# Designing a minibinder against a pentapeptide repeat protein

The target is a pentapeptide repeat protein from Bacteroidaceae, possibly a single domain of it.

Target sequence: MENQIIEKVDFTIDELEPNYYECTFDKCNFSGQSIGRVIFERCTFKECNLSLVKTNNTSWLDVLFTDCKMTGINFTLSNRFGLSIEFRNCLLSYALFTEMKLKGTRFIRCDLQNADFMETQLPEAKFTECDLCYASFHHTNLEKADFSTARNYALNPAANRLKKAKFSRYGLEGLLTGLGIEVVD

The 66-residue binder starts as: MSENKILTPEEIAELVNVEASIEEGRRVYTFDFDPYEIAKDNPELQKAIMAEILKQVEEQDKALAQ

The target's site offers a strand from Lys164 to Phe167, a loop including Pro157 and Arg161, and a helical stretch bearing Arg169, Leu172, Leu175 and Leu176. The binder lays its second strand along the target's strand and its second helix across those leucines.

Nothing here was measured: all structures and outcomes come from computation. Each step places substitutions in the running best binder and is compared with it.

## Step 1: p.Asn17Asp and p.Gln46Leu

Asn17 has no steady target contact, while Gln46, in the second helix, rests on target Ala158. How do these substitutions affect the favourability of binding?

Prediction: It goes up, and this becomes the running best. Asp17 stays uninvolved, but Leu46 reaches target Pro157, Ala158 and Leu179. A nonpolar side chain probably suits this greasy patch, though it is not tested alone.

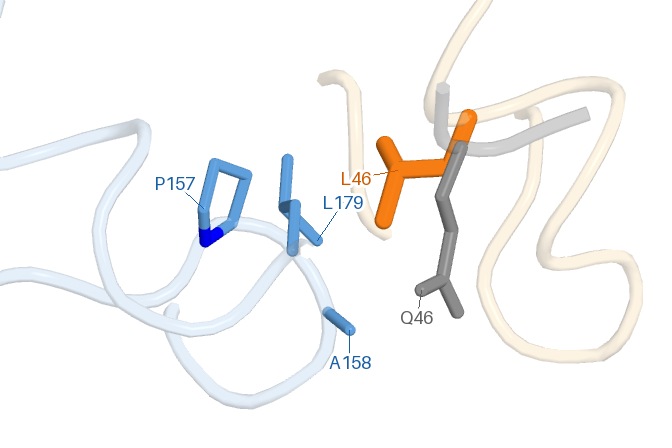
Close-up of p.Gln46Leu with target Pro157, Ala158 and Leu179; the old side chain is gray, the new one orange and the target's residues blue. Only one of the repeated predictions is pictured each time, with dashes for its possible hydrogen bonds; the text counts only contacts that most of the models share.

## Step 2: p.Arg26Lys and p.Lys47Glu

Arg26, in the second strand, leans on target Thr149; Lys47 has no lasting partner. Does binding go down?

Prediction: Yes, it does, so both are dropped. Neither new residue holds a contact. Shorter Lys26 may miss Thr149, or the charge reversal at 47 may be responsible.

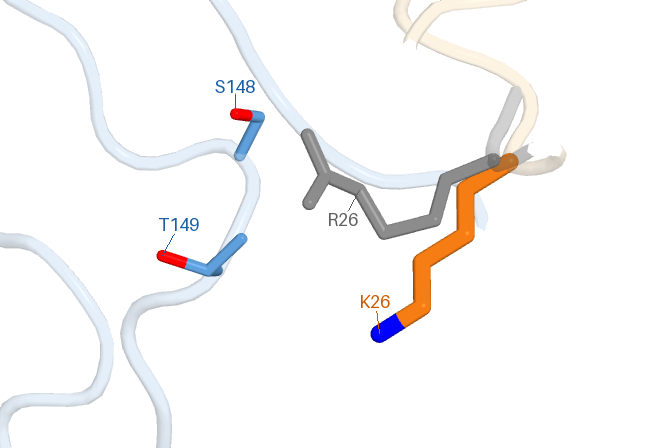
p.Arg26Lys beside target Ser148 and Thr149.

## Step 3: p.Asp32Glu, p.Tyr36Lys and p.Met50Glu

Asp32 forms a salt bridge with target Lys164. Tyr36 lies against target Ala158, Ala159 and Arg161, and Met50 against Pro157, Leu175 and Leu176. Should these substitutions go into affinity maturation?

Prediction: No; they seem to undermine binding. Glu32 loses the bridge. Lys36 makes a backbone hydrogen bond to target Pro157 but packs only against Ala158, and Glu50 keeps only Leu176. Thinner packing and a charge among leucines are plausible costs.

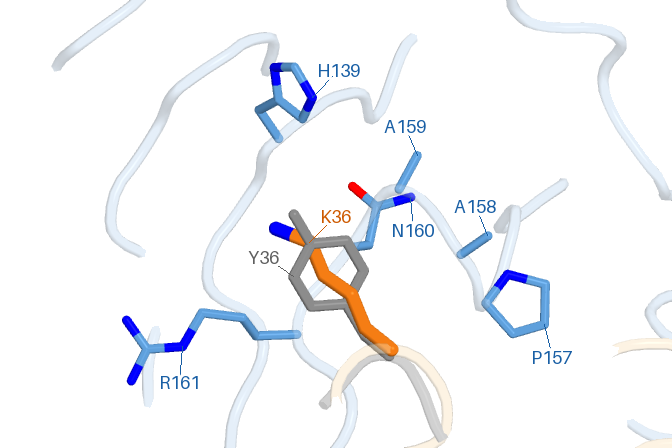
p.Tyr36Lys with target His139 and Pro157 through Arg161.

## Step 4: p.Glu58Asp

In the running best, Glu58 of the second helix has no steady partner. Is shortening it harmful or helpful?

Prediction: Neither, apparently, and it is not kept. Asp58 gains a salt bridge with target Arg169, but exposed charge pairs often earn little because water competes for them.

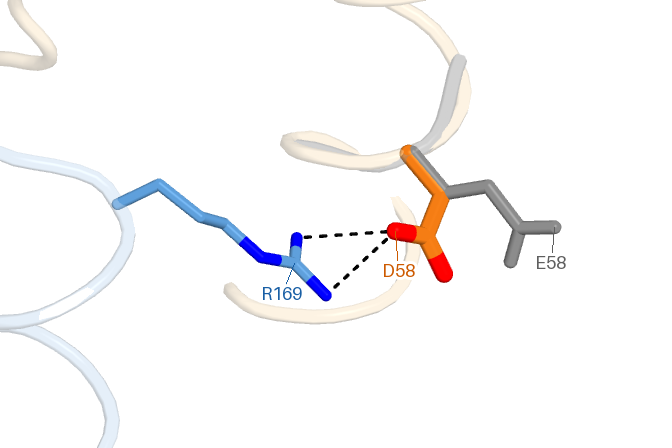
p.Glu58Asp with target Arg169.

## Step 5: p.Leu7Met

Leu7 sits in a loop away from the target. What happens to the favourability of binding?

Prediction: It is essentially unaffected, and Leu7 stays. Met7 makes no contact either.

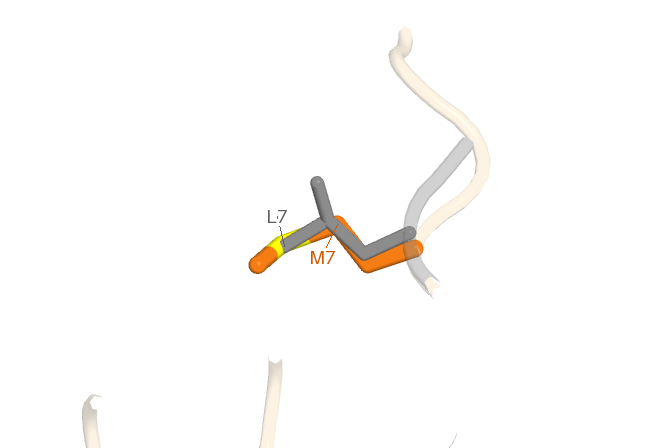
p.Leu7Met, with no target residue near enough to draw.

## Step 6: p.Phe31Trp and p.Asp32Phe

Phe31 bonds to the backbone of target Lys164 and nestles against Phe167, Leu172 and Leu175. Asp32 pairs with the charge of Lys164. Does binding weaken?

Prediction: Yes, so the running best stands. Trp31 keeps the same partners, while Phe32 merely rests on Lys164. Despite new hydrogen bonds nearby, binder Tyr29 leaves target Leu172. Extra bulk or the lost salt bridge could explain the decline.

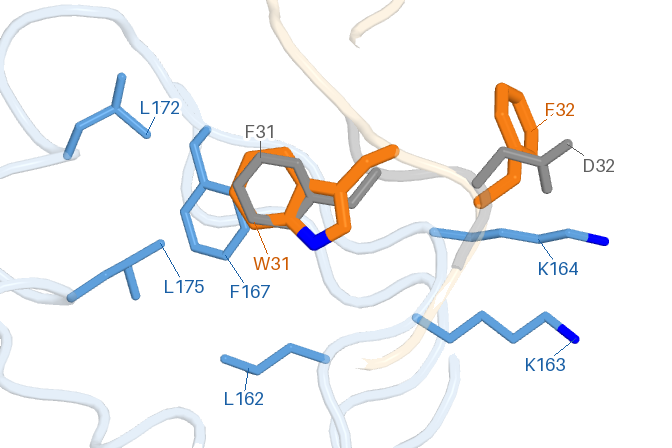
p.Phe31Trp and p.Asp32Phe with target Lys164, Phe167, Leu172 and Leu175.

## Step 7: p.Ala20Met and p.Ala65Glu

Neither Ala20, in the first strand, nor Ala65, near the binder's end, engages the target. Do these substitutions belong in affinity maturation?

Prediction: They are optional; binding seems unaffected, and they are left out. Neither longer side chain finds a steady partner.

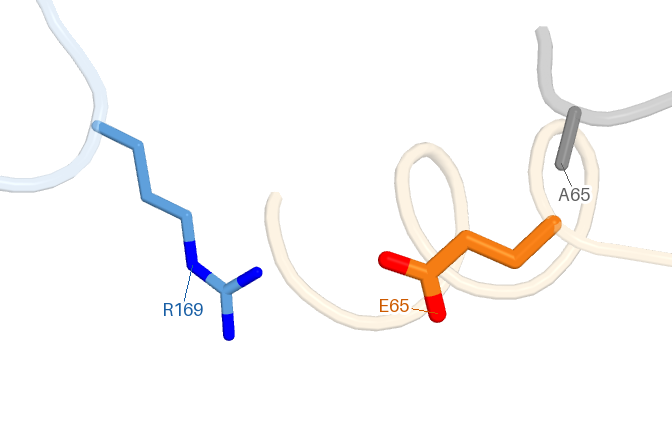
p.Ala65Glu with target Arg169.

## Step 8: p.Phe31Leu, p.Ile38Leu and p.Glu58Asp

Phe31 touches target Phe167, Leu172 and Leu175, whereas Ile38 and Glu58 lack steady contacts. Is this combination harmful or helpful?

Prediction: Helpful, apparently, and all three carry forward. Leu31 retains Phe167 and bonds to the backbones of both target Lys164 and Ala165. Leu38 makes no contact, and Asp58 bridges to target Arg169. Since p.Glu58Asp alone changed little, a smaller residue 31 allowing closer strand pairing is a reasonable, unproven explanation.

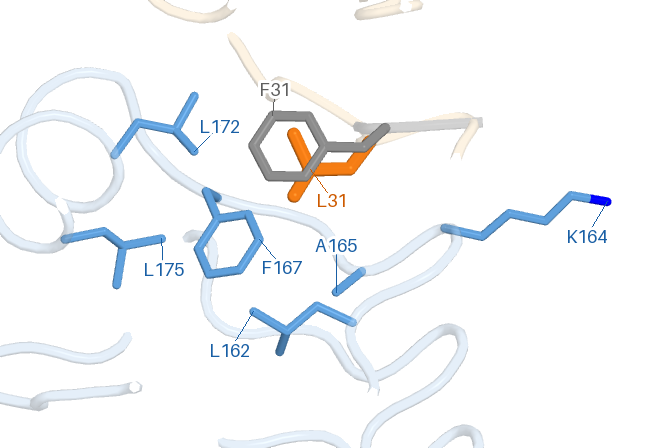
p.Phe31Leu with target Lys164, Ala165, Phe167, Leu172 and Leu175.

## Step 9: p.Phe33Tyr and p.Asp61Tyr

Loop residue Phe33 grazes target Leu162, Lys163 and Lys164; Asp61 forms a salt bridge with target Arg169. How does the favourability of binding respond?

Prediction: It falls sharply, and both are discarded. Tyr61 lies against Arg169 without balancing its charge, a likely cost. Tyr33 still only skims the target, though its hydroxyl may also contribute.

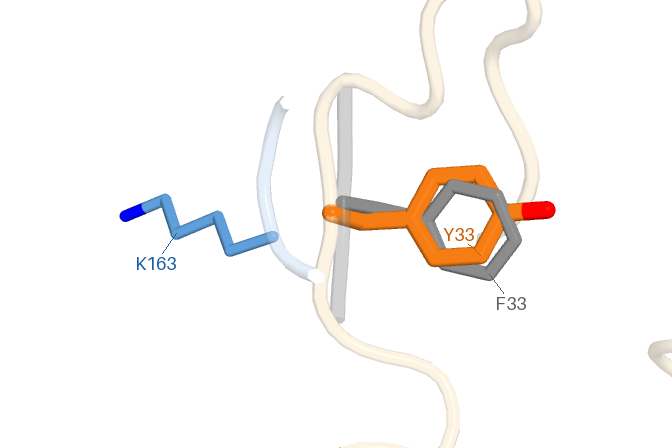
p.Phe33Tyr with target Lys163.

## Step 10: p.Glu23Leu, p.Glu37Met and p.Met50Gln

Glu23 pairs with target Lys166 but sits near the like-charged Asp146. Glu37 pairs with target Arg161, and Met50 covers Pro157, Leu175, Leu176 and Leu179. Does binding drop?

Prediction: No, it stays about level, and the running best is unchanged. Both bridges vanish, but so does the likely repulsion from Asp146. Uncharged Gln50 keeps Leu176 and Leu179 and hydrogen-bonds to the backbone of Leu175. Gains and losses may cancel.

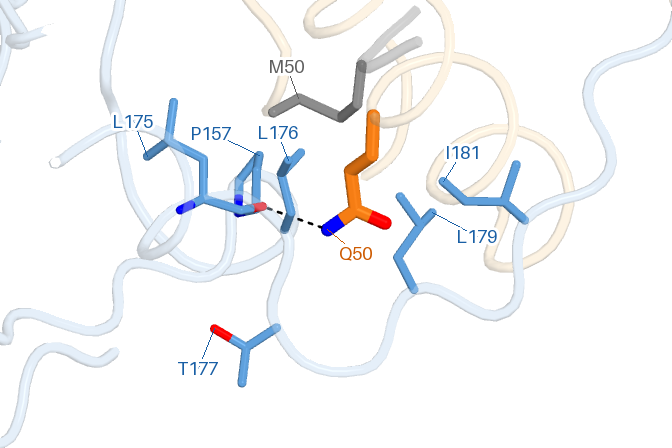
p.Met50Gln with target Pro157, Leu175, Leu176 and Leu179.

## Step 11: p.Glu23Lys and p.Asp61Ser

Glu23 and Asp61 bridge to target Lys166 and Arg169, respectively. Should these substitutions advance to affinity maturation?

Prediction: No; they seem to undermine binding severely. Lys23 pairs with target Asp146 but approaches the positive Lys126, and Ser61 loses its partner. As in step 9, suspicion falls on removing Asp61, although Lys23 may share the blame.

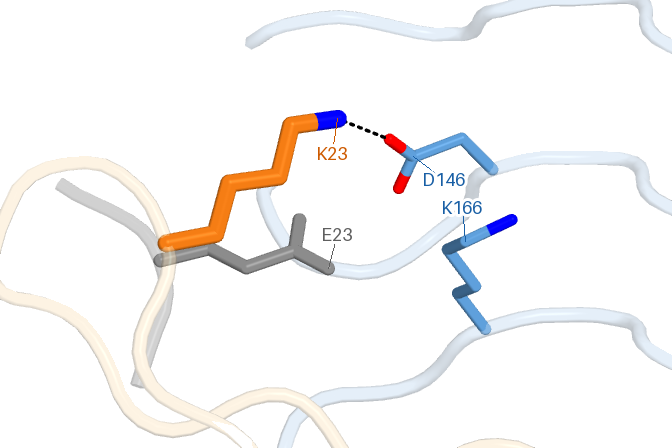
p.Glu23Lys with target Asp146 and Lys166.

## Step 12: p.Arg27Phe, p.Glu37Tyr and p.Val57Tyr

Arg27 brushes target Phe167 and Ser168, Glu37 bridges to Arg161, and Val57 rests on Arg169. Are these aromatics harmful or helpful?

Prediction: Very harmful, apparently, and none is kept. The binder can no longer be placed reliably, so contacts cannot explain the result. Crowding by tyrosine at 57 is one guess.

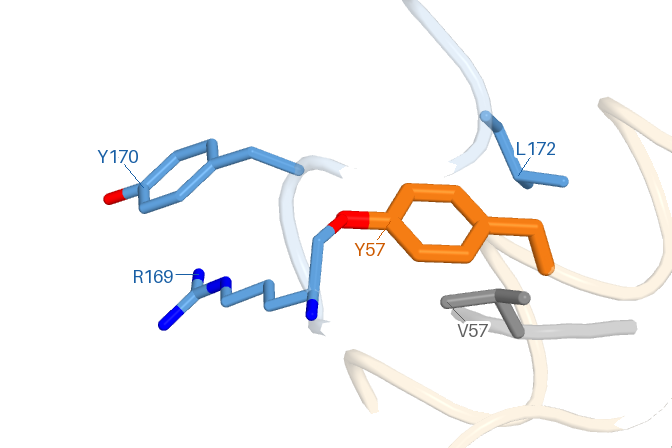
p.Val57Tyr with target Arg169, Tyr170 and Leu172.

## Step 13: p.Ala65Asp

Ala65, at the end of the second helix, has no steady target contact. How does aspartate affect the favourability of binding?

Prediction: It goes up, giving a new running best. Asp65 has no steady contact either, so the gain is unexplained. Added negative charge alone is a doubtful reason, since the design with glutamate here stayed level in step 7.

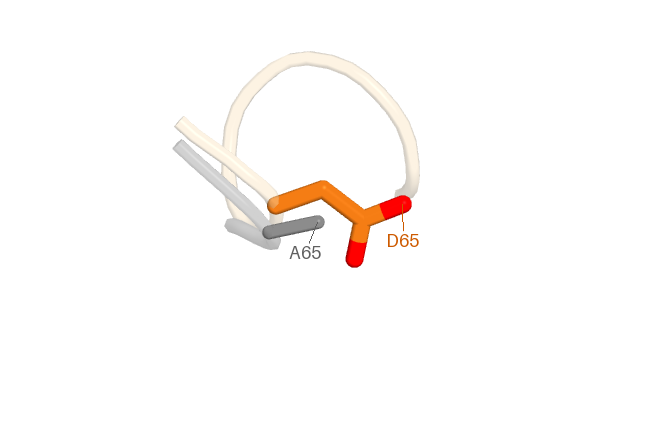
p.Ala65Asp, with no target residue within drawing range.

## Step 14: p.Phe33Tyr, p.Leu46His and p.Ala51Val

Phe33 skims target Leu162 through Lys164, Leu46 now only brushes Pro157, and Ala51 has no partner. Does binding decline?

Prediction: Yes, steeply, so all are dropped. Tyr33 grazes only target Lys163, His46 meets Pro157 and Ala158, and Val51 stays uninvolved. Polar histidine may suit that patch poorly, and Tyr33 again accompanies a large loss, but neither is isolated.

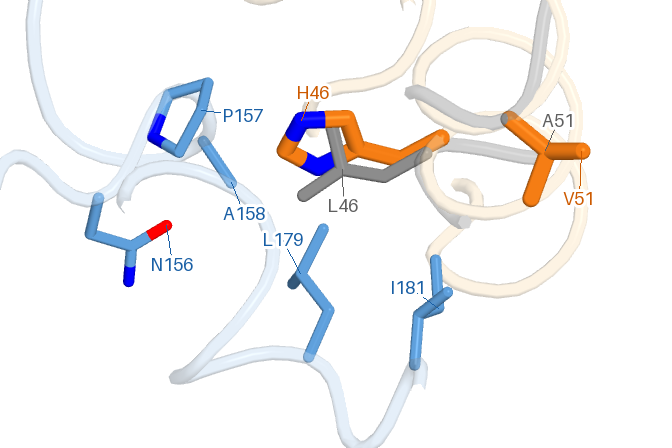
p.Leu46His and p.Ala51Val with target Pro157, Ala158, Leu179 and Ile181.

## Step 15: p.Pro35Ala, p.Lys40Pro and p.Glu44Lys

In the binder's loop, Pro35 rests on target Pro157 and Lys40 grazes Ala158. Helical Glu44 has no steady contact. Should these substitutions enter affinity maturation?

Prediction: Yes; they seem to boost binding and are kept. Their own contacts are unchanged, but binder Asp32 gains a bridge to target Lys163 and Phe33 settles on Pro157, while Asp34 loses its bridge to Arg161. Relocating the proline may reshape the loop.

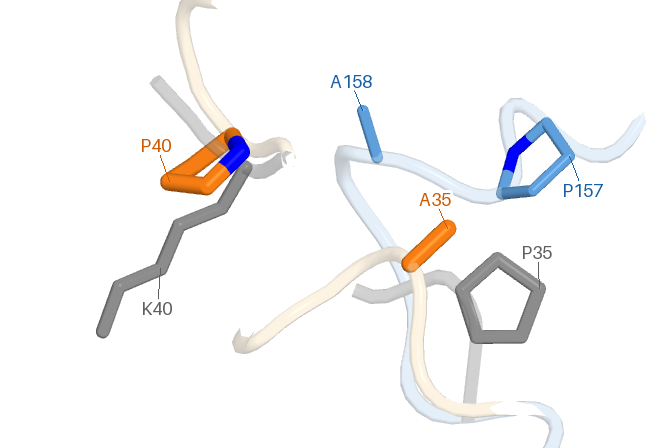
p.Pro35Ala and p.Lys40Pro with target Pro157 and Ala158.

## The resulting design

The overall best combines steps 1, 8, 13 and 15. It is predicted to be far better than the start, with a confidently modelled interface.

Final sequence: MSENKILTPEEIAELVDVEASIEEGRRVYTLDFDAYELAPDNPKLLKAIMAEILKQVDEQDKALDQ

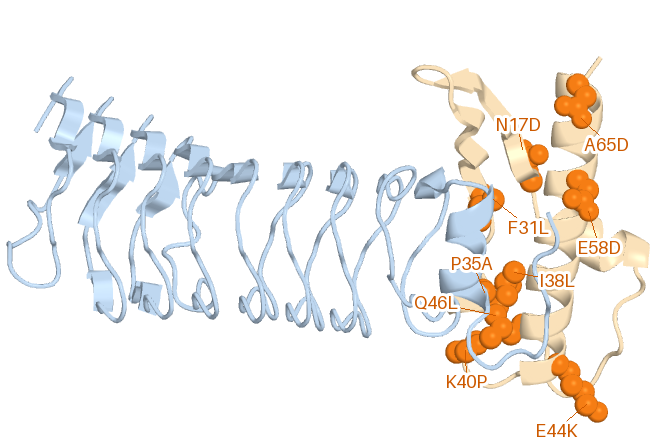
The whole final complex, target pale blue and binder pale orange, with side chains that differ from the start as orange spheres.

## What this target wants

The predictions favor backbone pairing of binder Tyr29 and Leu31 with the target's strand, with leucine preferred to a large aromatic at 31. They favor nonpolar packing from binder Leu46, Met50, Leu54 and Val57 over target Pro157 and the nearby leucines, though glutamine at 50 appears tolerable. Binder Phe33 and Tyr36 cover the target's loop.

Acidic side chains suit the target's positive residues: binder Asp61 and Asp58 at Arg169, and Asp32 near Lys163 and Lys164. The bridges from binder Glu23 and Glu37 look more dispensable. The predicted gain from Asp65 remains unexplained.

The predictions disfavor designs that remove Asp61 or Asp32, put a charge at 50 or histidine at 46, or introduce tyrosine at 33 or 57. Each of these changes came with other substitutions, so its individual cost is uncertain.